Nanobody substitutions against a DUF4351 domain-containing protein

The nanobody covered a helical surface of the target, a DUF4351 domain-containing protein from Eubacteriales. Two phenylalanines lay on this surface, with an aspartate and two arginines nearby and a short run of mostly nonpolar side chains alongside. All structures and effects on binding described here were computed, not measured, and may be mistaken.

Target sequence: MQSPIYQEWVKEERAEAEEKGRVEGRVETKQEDICKFLARRFGIDSAETQEKVQQLTNLEILDNVLTELFVANSLEEAQHVIKEGLNKYLQ

Starting nanobody: QVQLQESGGGLVQAGGSLRLSCAASGNTDSIYFSGWYRQAPGKERELVAGILDGGVAVYADSVKGRFTISRDNAKNTVYLQMNSLKPEDTAVYYCAVLVADPSGGGGSYEYWGQGTQVTVSS

Backbone model:
């Protein structure tokens, strides 16, 4: 009973919903990895830091934060990286 | 104590491929980060690719889509597959790892390989 046009439209809607969920899962995974790295590398394990990282929801910004954390050499550099990431997000 | 042995460097023509290997030995159980860095003459060392113990990988913009970092936990070896090589990829490539302090107090130990030369001719 359903037309081929309707069936194709339903396929497109399902694909869009699946992609959105995939992106959100990637954001959460990167946020968790940032927090684990901060704790393991720099001993930063506060709820305040977790809340700051959770405000970063853009995948490109999260990747840049991870990249800069991988080369950071001190607690101060790591805190600066998080602050810079938040500043770019809030623009 | 962790020792790193790099291999797989060499001379290759532009457009070619190389695969770098970094074999880790010693107290490798607490390695949580492995990375490839490179340094060309007259330039600062830069991160090429890094991978966390959970499998998340990050790449420098200049190598995205061409290089792939991977890890074989059974062999304690990290690989860098380099495809579509360009003359600007010419550098000494270094492997590095971060090892967690087992006391859990933060801080970690940093270990580096000796470097392997990659030369890409035009």
């Amino acid at each position: 009973m359903q037309s081929p046009i309707y069936q194709e439209w339903v396929k497109e809607e399902r694909a869009e919903a699946e992609e959105k969920g995939r992106v959100e899962g990637r954001v959460e995974t990167k946020q968790e990895d940032i927090c684990k790295f901060l704790a393991r590398r720099f001993g930063i394990d506060s709820a305040e830091t977790q809340e700051k990282v959770q405000q970063l929801t853009n995948l490109e910004i999260l990747d840049n934060v991870l990249t800069e954390l991988f080369v950071a050499n001190s607690l101060e550099e790591a805190q600066h990286v998080i602050k810079e990431g938040l500043n770019k997000y809030l623009q | 104590q962790v020792q790193l042995q790099e291999s797989g460097g060499g001379l290759v023509q532009a457009g070619g491929s190389l695969r770098l290997s970094c074999a880790a030995s010693g107290n490798t159980d607490s390695i949580y980060f492995s990375g490839w860095y490179r340094q060309a003459p007259g330039k600062e060392r830069e991160l090429v690719a890094g991978i966390l113990d959970g499998g998340v990988a990050v790449y420098a913009d200049s190598v995205k889509g061409r290089f792939t970092i991977s890890r074989d936990n059974a062999k304690n070896t990290v690989y860098l597959q380099m495809n579509s090589l360009k003359p600007e990829d010419t550098a000494v490539y270094y492997c590095a790892v971060l090892v967690a302090d087992p006391s859990g107090g933060g801080g970690s130990y940093e270990y580096w390989g000796q470097g392997t030369q990659v030369t890409v001719s035009s």

Residues were numbered sequentially along each chain, not by an antibody scheme. In the starting model, the binder's Y32, F33, L52 and L98 gathered around target F37, while its F33, L47, L52 and V58 lay against target F70. Binder D53 formed a salt bridge with target R40. Each variant carried one binder substitution and was compared with the template, the best design up to that point.

Y32F, in CDR1, left predicted binding about the same. The tyrosine had rested against target F37 and R40, and the phenylalanine kept both contacts and also reached R41. The hydroxyl therefore seemed dispensable, but the template stayed as it was.

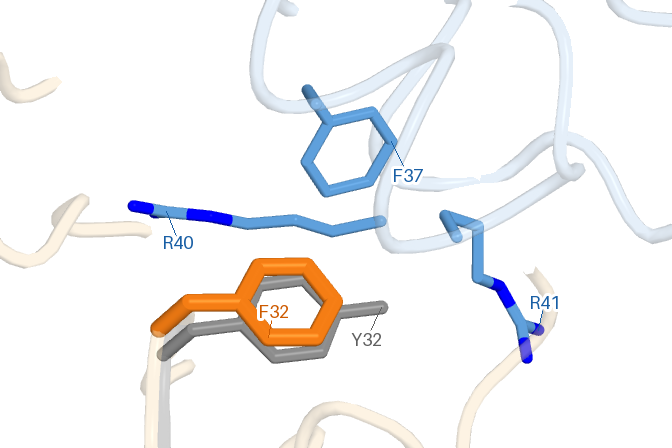
Y32F with target F37, R40 and R41; in the close-ups the old side chain is gray, the new one orange and the target's residues blue. Here and below, any dashes link polar atoms that lie close in one sampled model; the text counts only contacts that most of the models share.

V56S, in CDR2, gave a better predicted binder. Valine had only leaned on target D33, whereas serine kept that contact and added hydrogen bonds to it, one involving backbone. Binder V58 also gained a contact with target D63. A small hydrogen-bond donor probably suited the carboxylate better than a hydrocarbon did. This variant became the template.

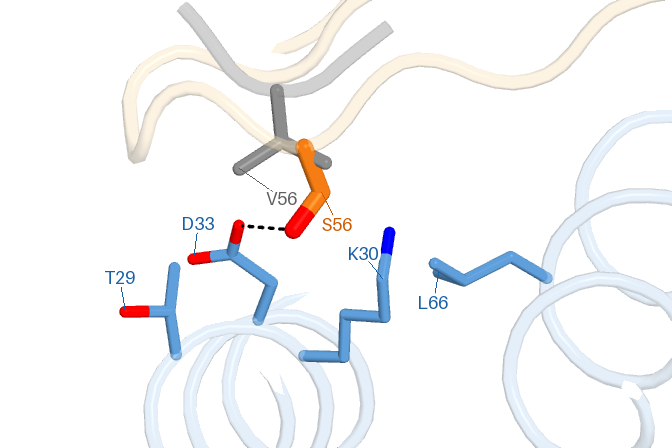
V56S with target T29, K30, D33 and L66.

With L52R, also in CDR2, the modelled interaction became far weaker. Leucine had spanned target D33, F37 and F70, and the arginine variant could not be placed on the target with confidence. Although D33 offered an opposite charge, a long, charged side chain was probably a bad match for the two aromatic rings.

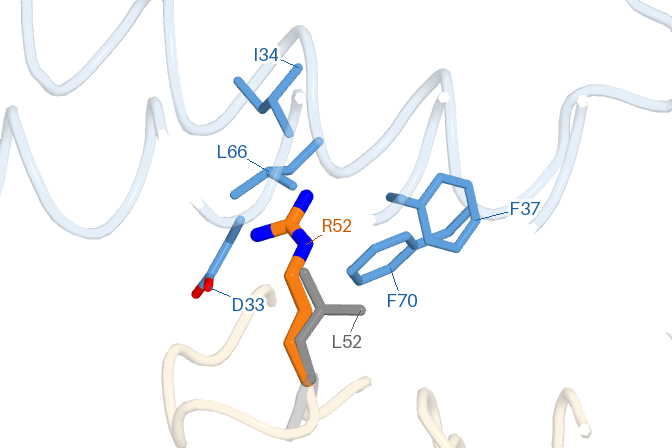
L52R laid onto the earlier design's pose, with target D33, I34, F37, L66 and F70.

F33Y, in CDR1, strengthened the modelled interaction. Both rings sat against target F37 and F70, and the new hydroxyl had no evident partner. The differences lay in the binder's framework: Y37 gained a hydrogen bond to the backbone of target F70, and L47 exchanged target V71 for T67. A small shift in seating may have been responsible. The substitution joined V56S in the template.

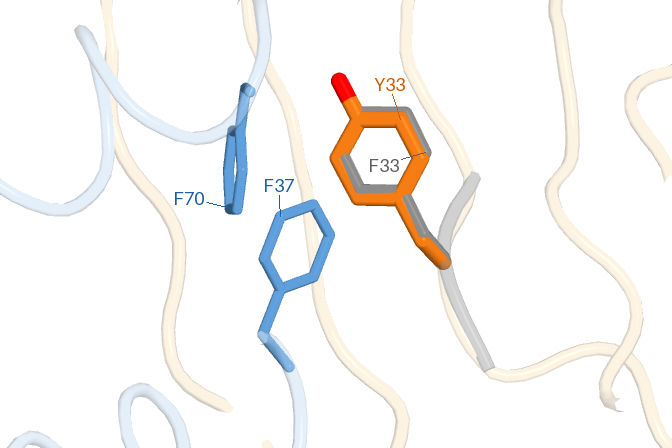
F33Y with target F37 and F70.

G55Q made no real difference to predicted binding. Glycine and glutamine alike only grazed target D33, suggesting that this CDR2 position had room for a side chain but little to offer it. The glycine stayed.

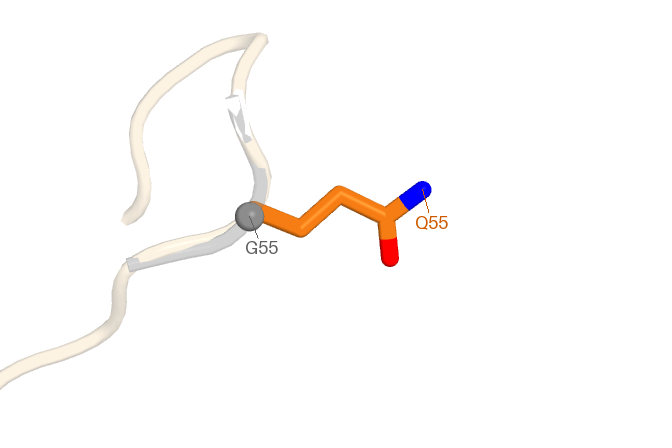
G55Q, with no target residue close enough to be drawn.

L52I produced a far poorer predicted binder. With leucine's contacts to target D33, F37 and F70 at stake, the isoleucine variant yielded no reliable binding arrangement. Isoleucine is equally large and nonpolar but branches closer to the backbone, so the site appeared to require leucine's shape as well as its hydrophobicity.

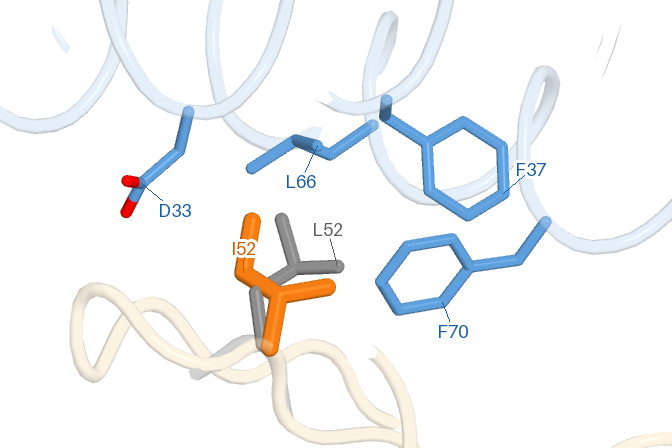
L52I with target D33, F37, L66 and F70.

Y32D weakened the modelled interaction sharply, and the complex could no longer be modelled with confidence. Aspartate might in principle have paired with target R40, but it is short and removed the ring that had covered both R40 and F37. That loss probably outweighed any attraction between charges.

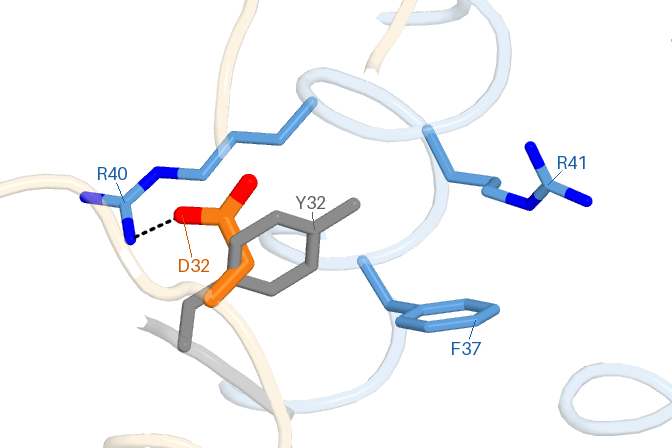
Y32D with target F37, R40 and R41.

The G54P variant was a poorer predicted binder. Glycine had brushed target T29 and D33, and proline brushed only D33. More telling were the losses nearby: binder D53 gave up its salt bridge with target R40, S56 its packing against target D33, and V58 its contact with target D63. Proline restricts the backbone and may have bent CDR2 out of position.

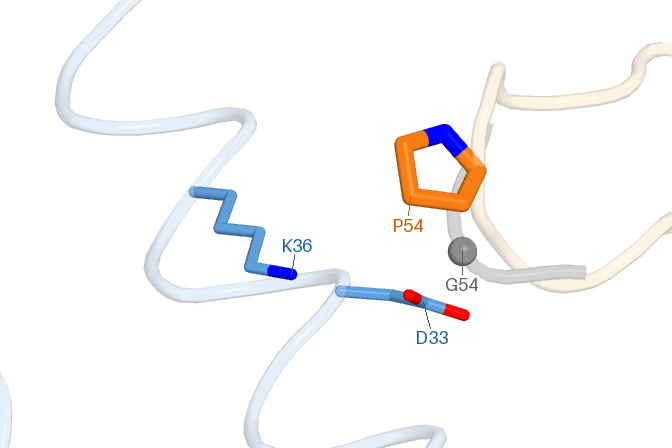
G54P with target D33 and K36.

After Y32L, predicted binding was far weaker. No dependable pose emerged to replace the one in which tyrosine lay on target F37 and R40. Since phenylalanine had been tolerated and both leucine and aspartate had not, the position seemed to need a flat aromatic ring, which can lie against another ring or an arginine.

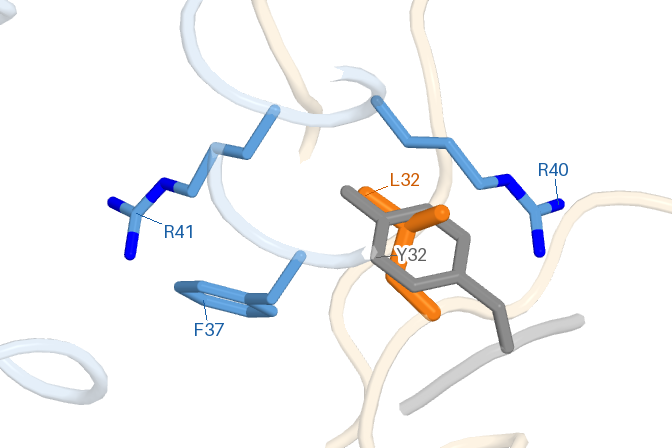
Y32L with target F37, R40 and R41.

D53E, in CDR2, made the modelled interaction much weaker. The salt bridge with target R40 survived, and new contacts appeared: binder G54 hydrogen-bonded to target D33, A100 touched target R40, and G107 made a backbone hydrogen bond with target R41. However, binder Y37 lost its bond to target F70, and L47 lost target T67. The extra methylene may have tilted the nanobody away from its framework contacts, though these changes did not fully explain so large a drop.

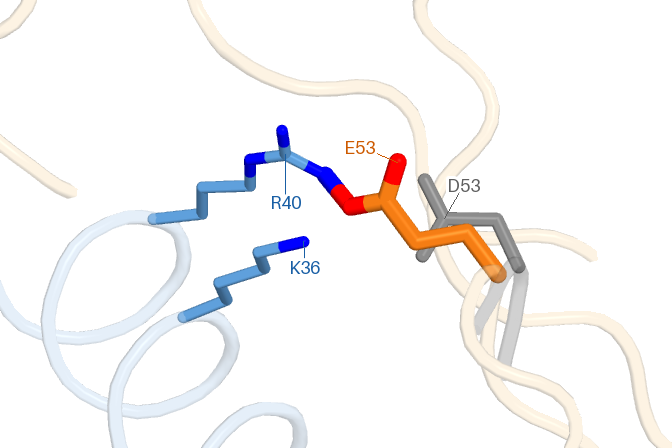
D53E with target K36 and R40.

V58A, in CDR2, gave a far better predicted binder. Valine had touched target D63, L66, T67 and F70, whereas alanine touched only L66, and binder L47 regained target V71. The valine had probably been crowding this helix, so that a smaller side chain let the surfaces settle together despite making fewer contacts itself. The template now carried F33Y, V56S and V58A.

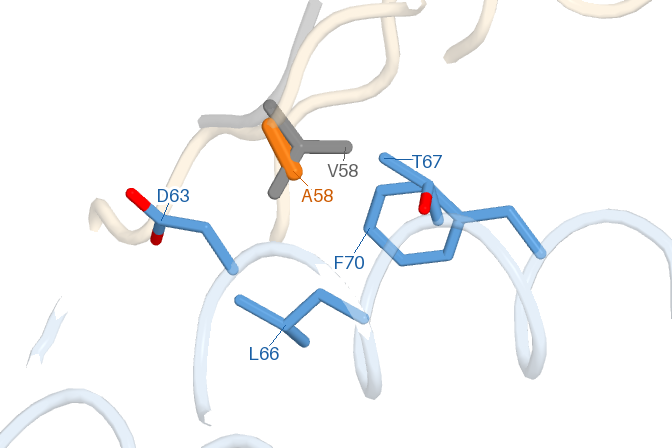
V58A with target D63, L66, T67 and F70.

G106D, in CDR3, left the modelled interaction essentially unchanged. Glycine had skimmed target A39 and R40. Aspartate instead rested against target G43 and formed no salt bridge with the arginine, which may be why its charge brought no benefit. It was not carried forward.

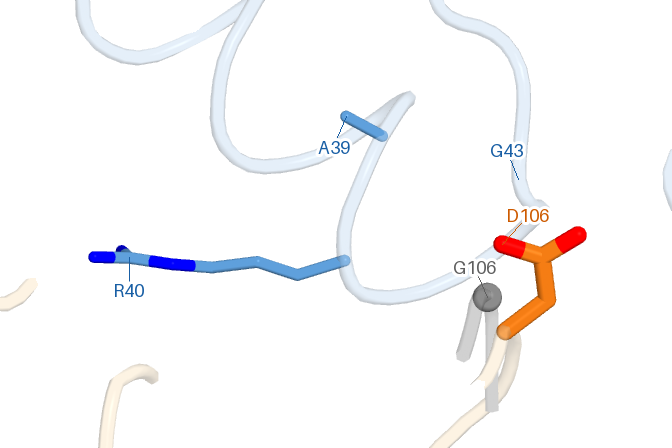
G106D with target A39, R40 and G43.

Y33R yielded a poorer predicted binder. Arginine still lay against target F37 and F70 and added a hydrogen bond to the F70 backbone, but it brought a positive charge close to target R41. Binder A58 gained target T67 and F70, while Y37 lost its own bond to F70, L47 lost T67, and L98 lost target F37. Repulsion and the loss of the aromatic ring plausibly both contributed.

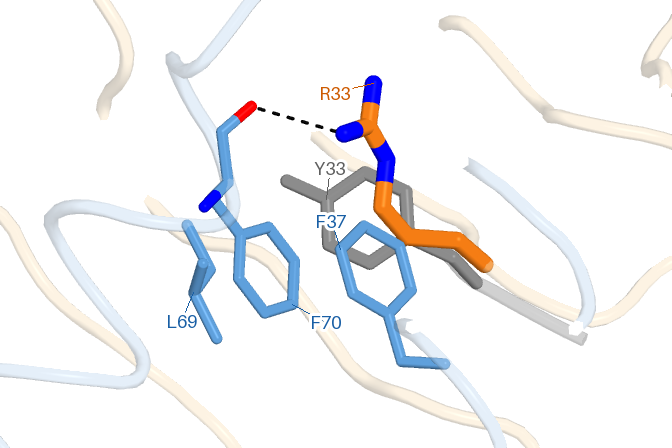
Y33R with target F37, L69 and F70.

With A58L the modelled interaction was far weaker. Alanine had fitted against target L66, but the leucine variant found no convincing placement. Predicted binding thus fell from alanine to valine to leucine, supporting the inference that space here was tight.

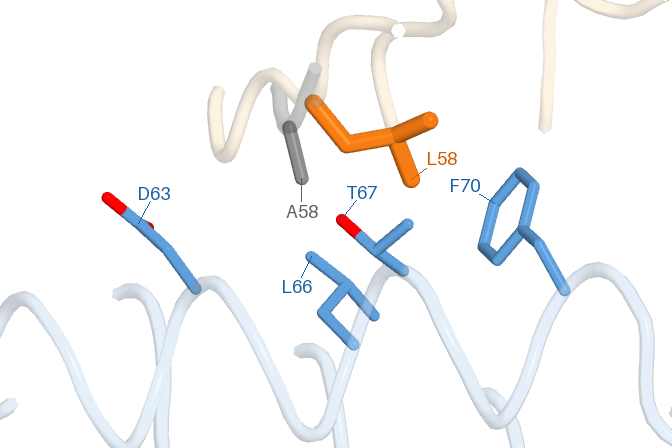
A58L with target D63, L66, T67 and F70.

Y59S, the next position along in CDR2, had no appreciable effect on predicted binding. Neither side chain made more than glancing contact with target T67, so this ring apparently contributed little to the interface. The template kept its tyrosine.

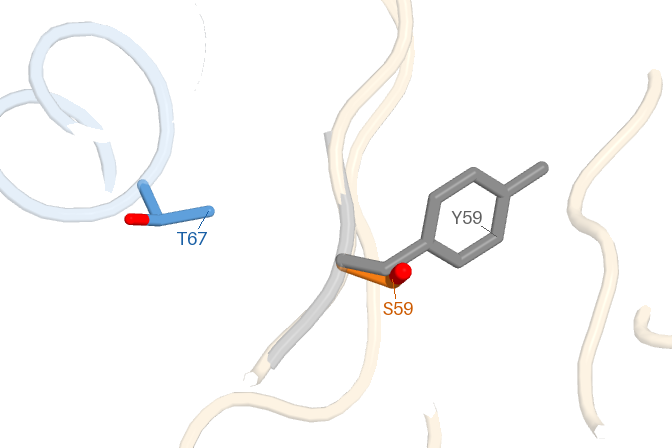
Y59S with target T67.

The G107S variant was about level with the template as a predicted binder and was not adopted. Like the glycine before it, serine stayed at the fringe of target R40, and its hydroxyl found no partner on the target.

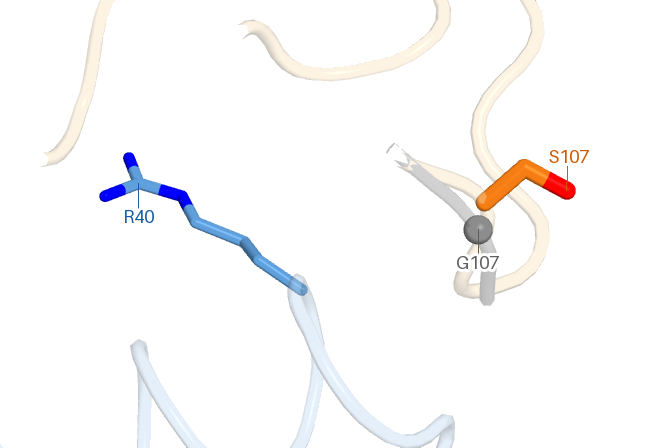
G107S with target R40.

Y33F, which restored the starting residue, left predicted binding much as it was. Either ring covered target F37 and F70. The earlier advantage of tyrosine did not reappear now that A58 was present, so the hydroxyl's value seemed uncertain or dependent on context. Tyrosine remained in the template.

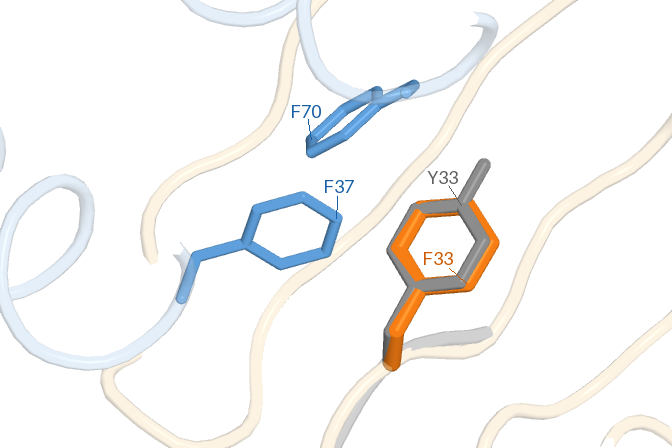
Y33F with target F37 and F70.

L98I, in CDR3, neither strengthened nor weakened the modelled interaction, and leucine was retained. Both side chains met target F37 and R41. The same exchange had been very costly at binder position 52, suggesting that position 98 was less demanding about shape.

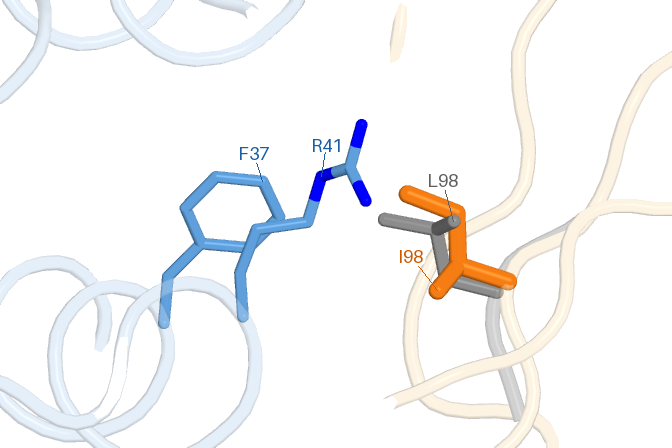
L98I with target F37 and R41.

The best design overall carried F33Y, V56S and V58A and was a far better predicted binder than the starting nanobody. Its interface was modelled with confidence and also included a salt bridge between the unchanged CDR3 residue E110 and target R41.

Final nanobody: QVQLQESGGGLVQAGGSLRLSCAASGNTDSIYYSGWYRQAPGKERELVAGILDGGSAAYADSVKGRFTISRDNAKNTVYLQMNSLKPEDTAVYYCAVLVADPSGGGGSYEYWGQGTQVTVSS

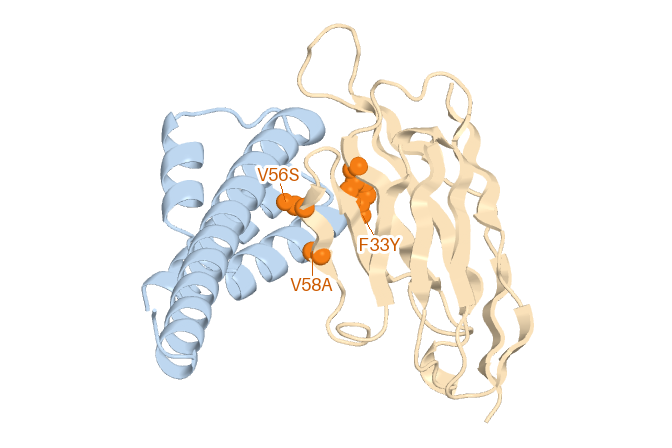
The final complex, with the target pale blue, the binder pale orange and the side chains that differ from the start as orange spheres.

Taken together, the predictions favored close, well-shaped nonpolar cover for target F37 and F70. On the binder, that meant an aromatic ring at 32 and at 33, leucine at 52, and either leucine or isoleucine at 98. Around this core they favored short polar side chains: serine at 56 to hydrogen-bond with target D33, and aspartate at 53 to pair with target R40. Against target L66 they favored alanine at 58, with framework Y37 and L47 meeting the same helix, although those two were never varied.

The predictions disfavored bulk at binder position 58, isoleucine or arginine at 52, loss of the ring at 32, positive charge at 33, a longer acid at 53 and proline at 54. The substitutions tried at the peripheral positions 55, 59, 106 and 107 changed little. In these models, good fit mattered more than added contacts.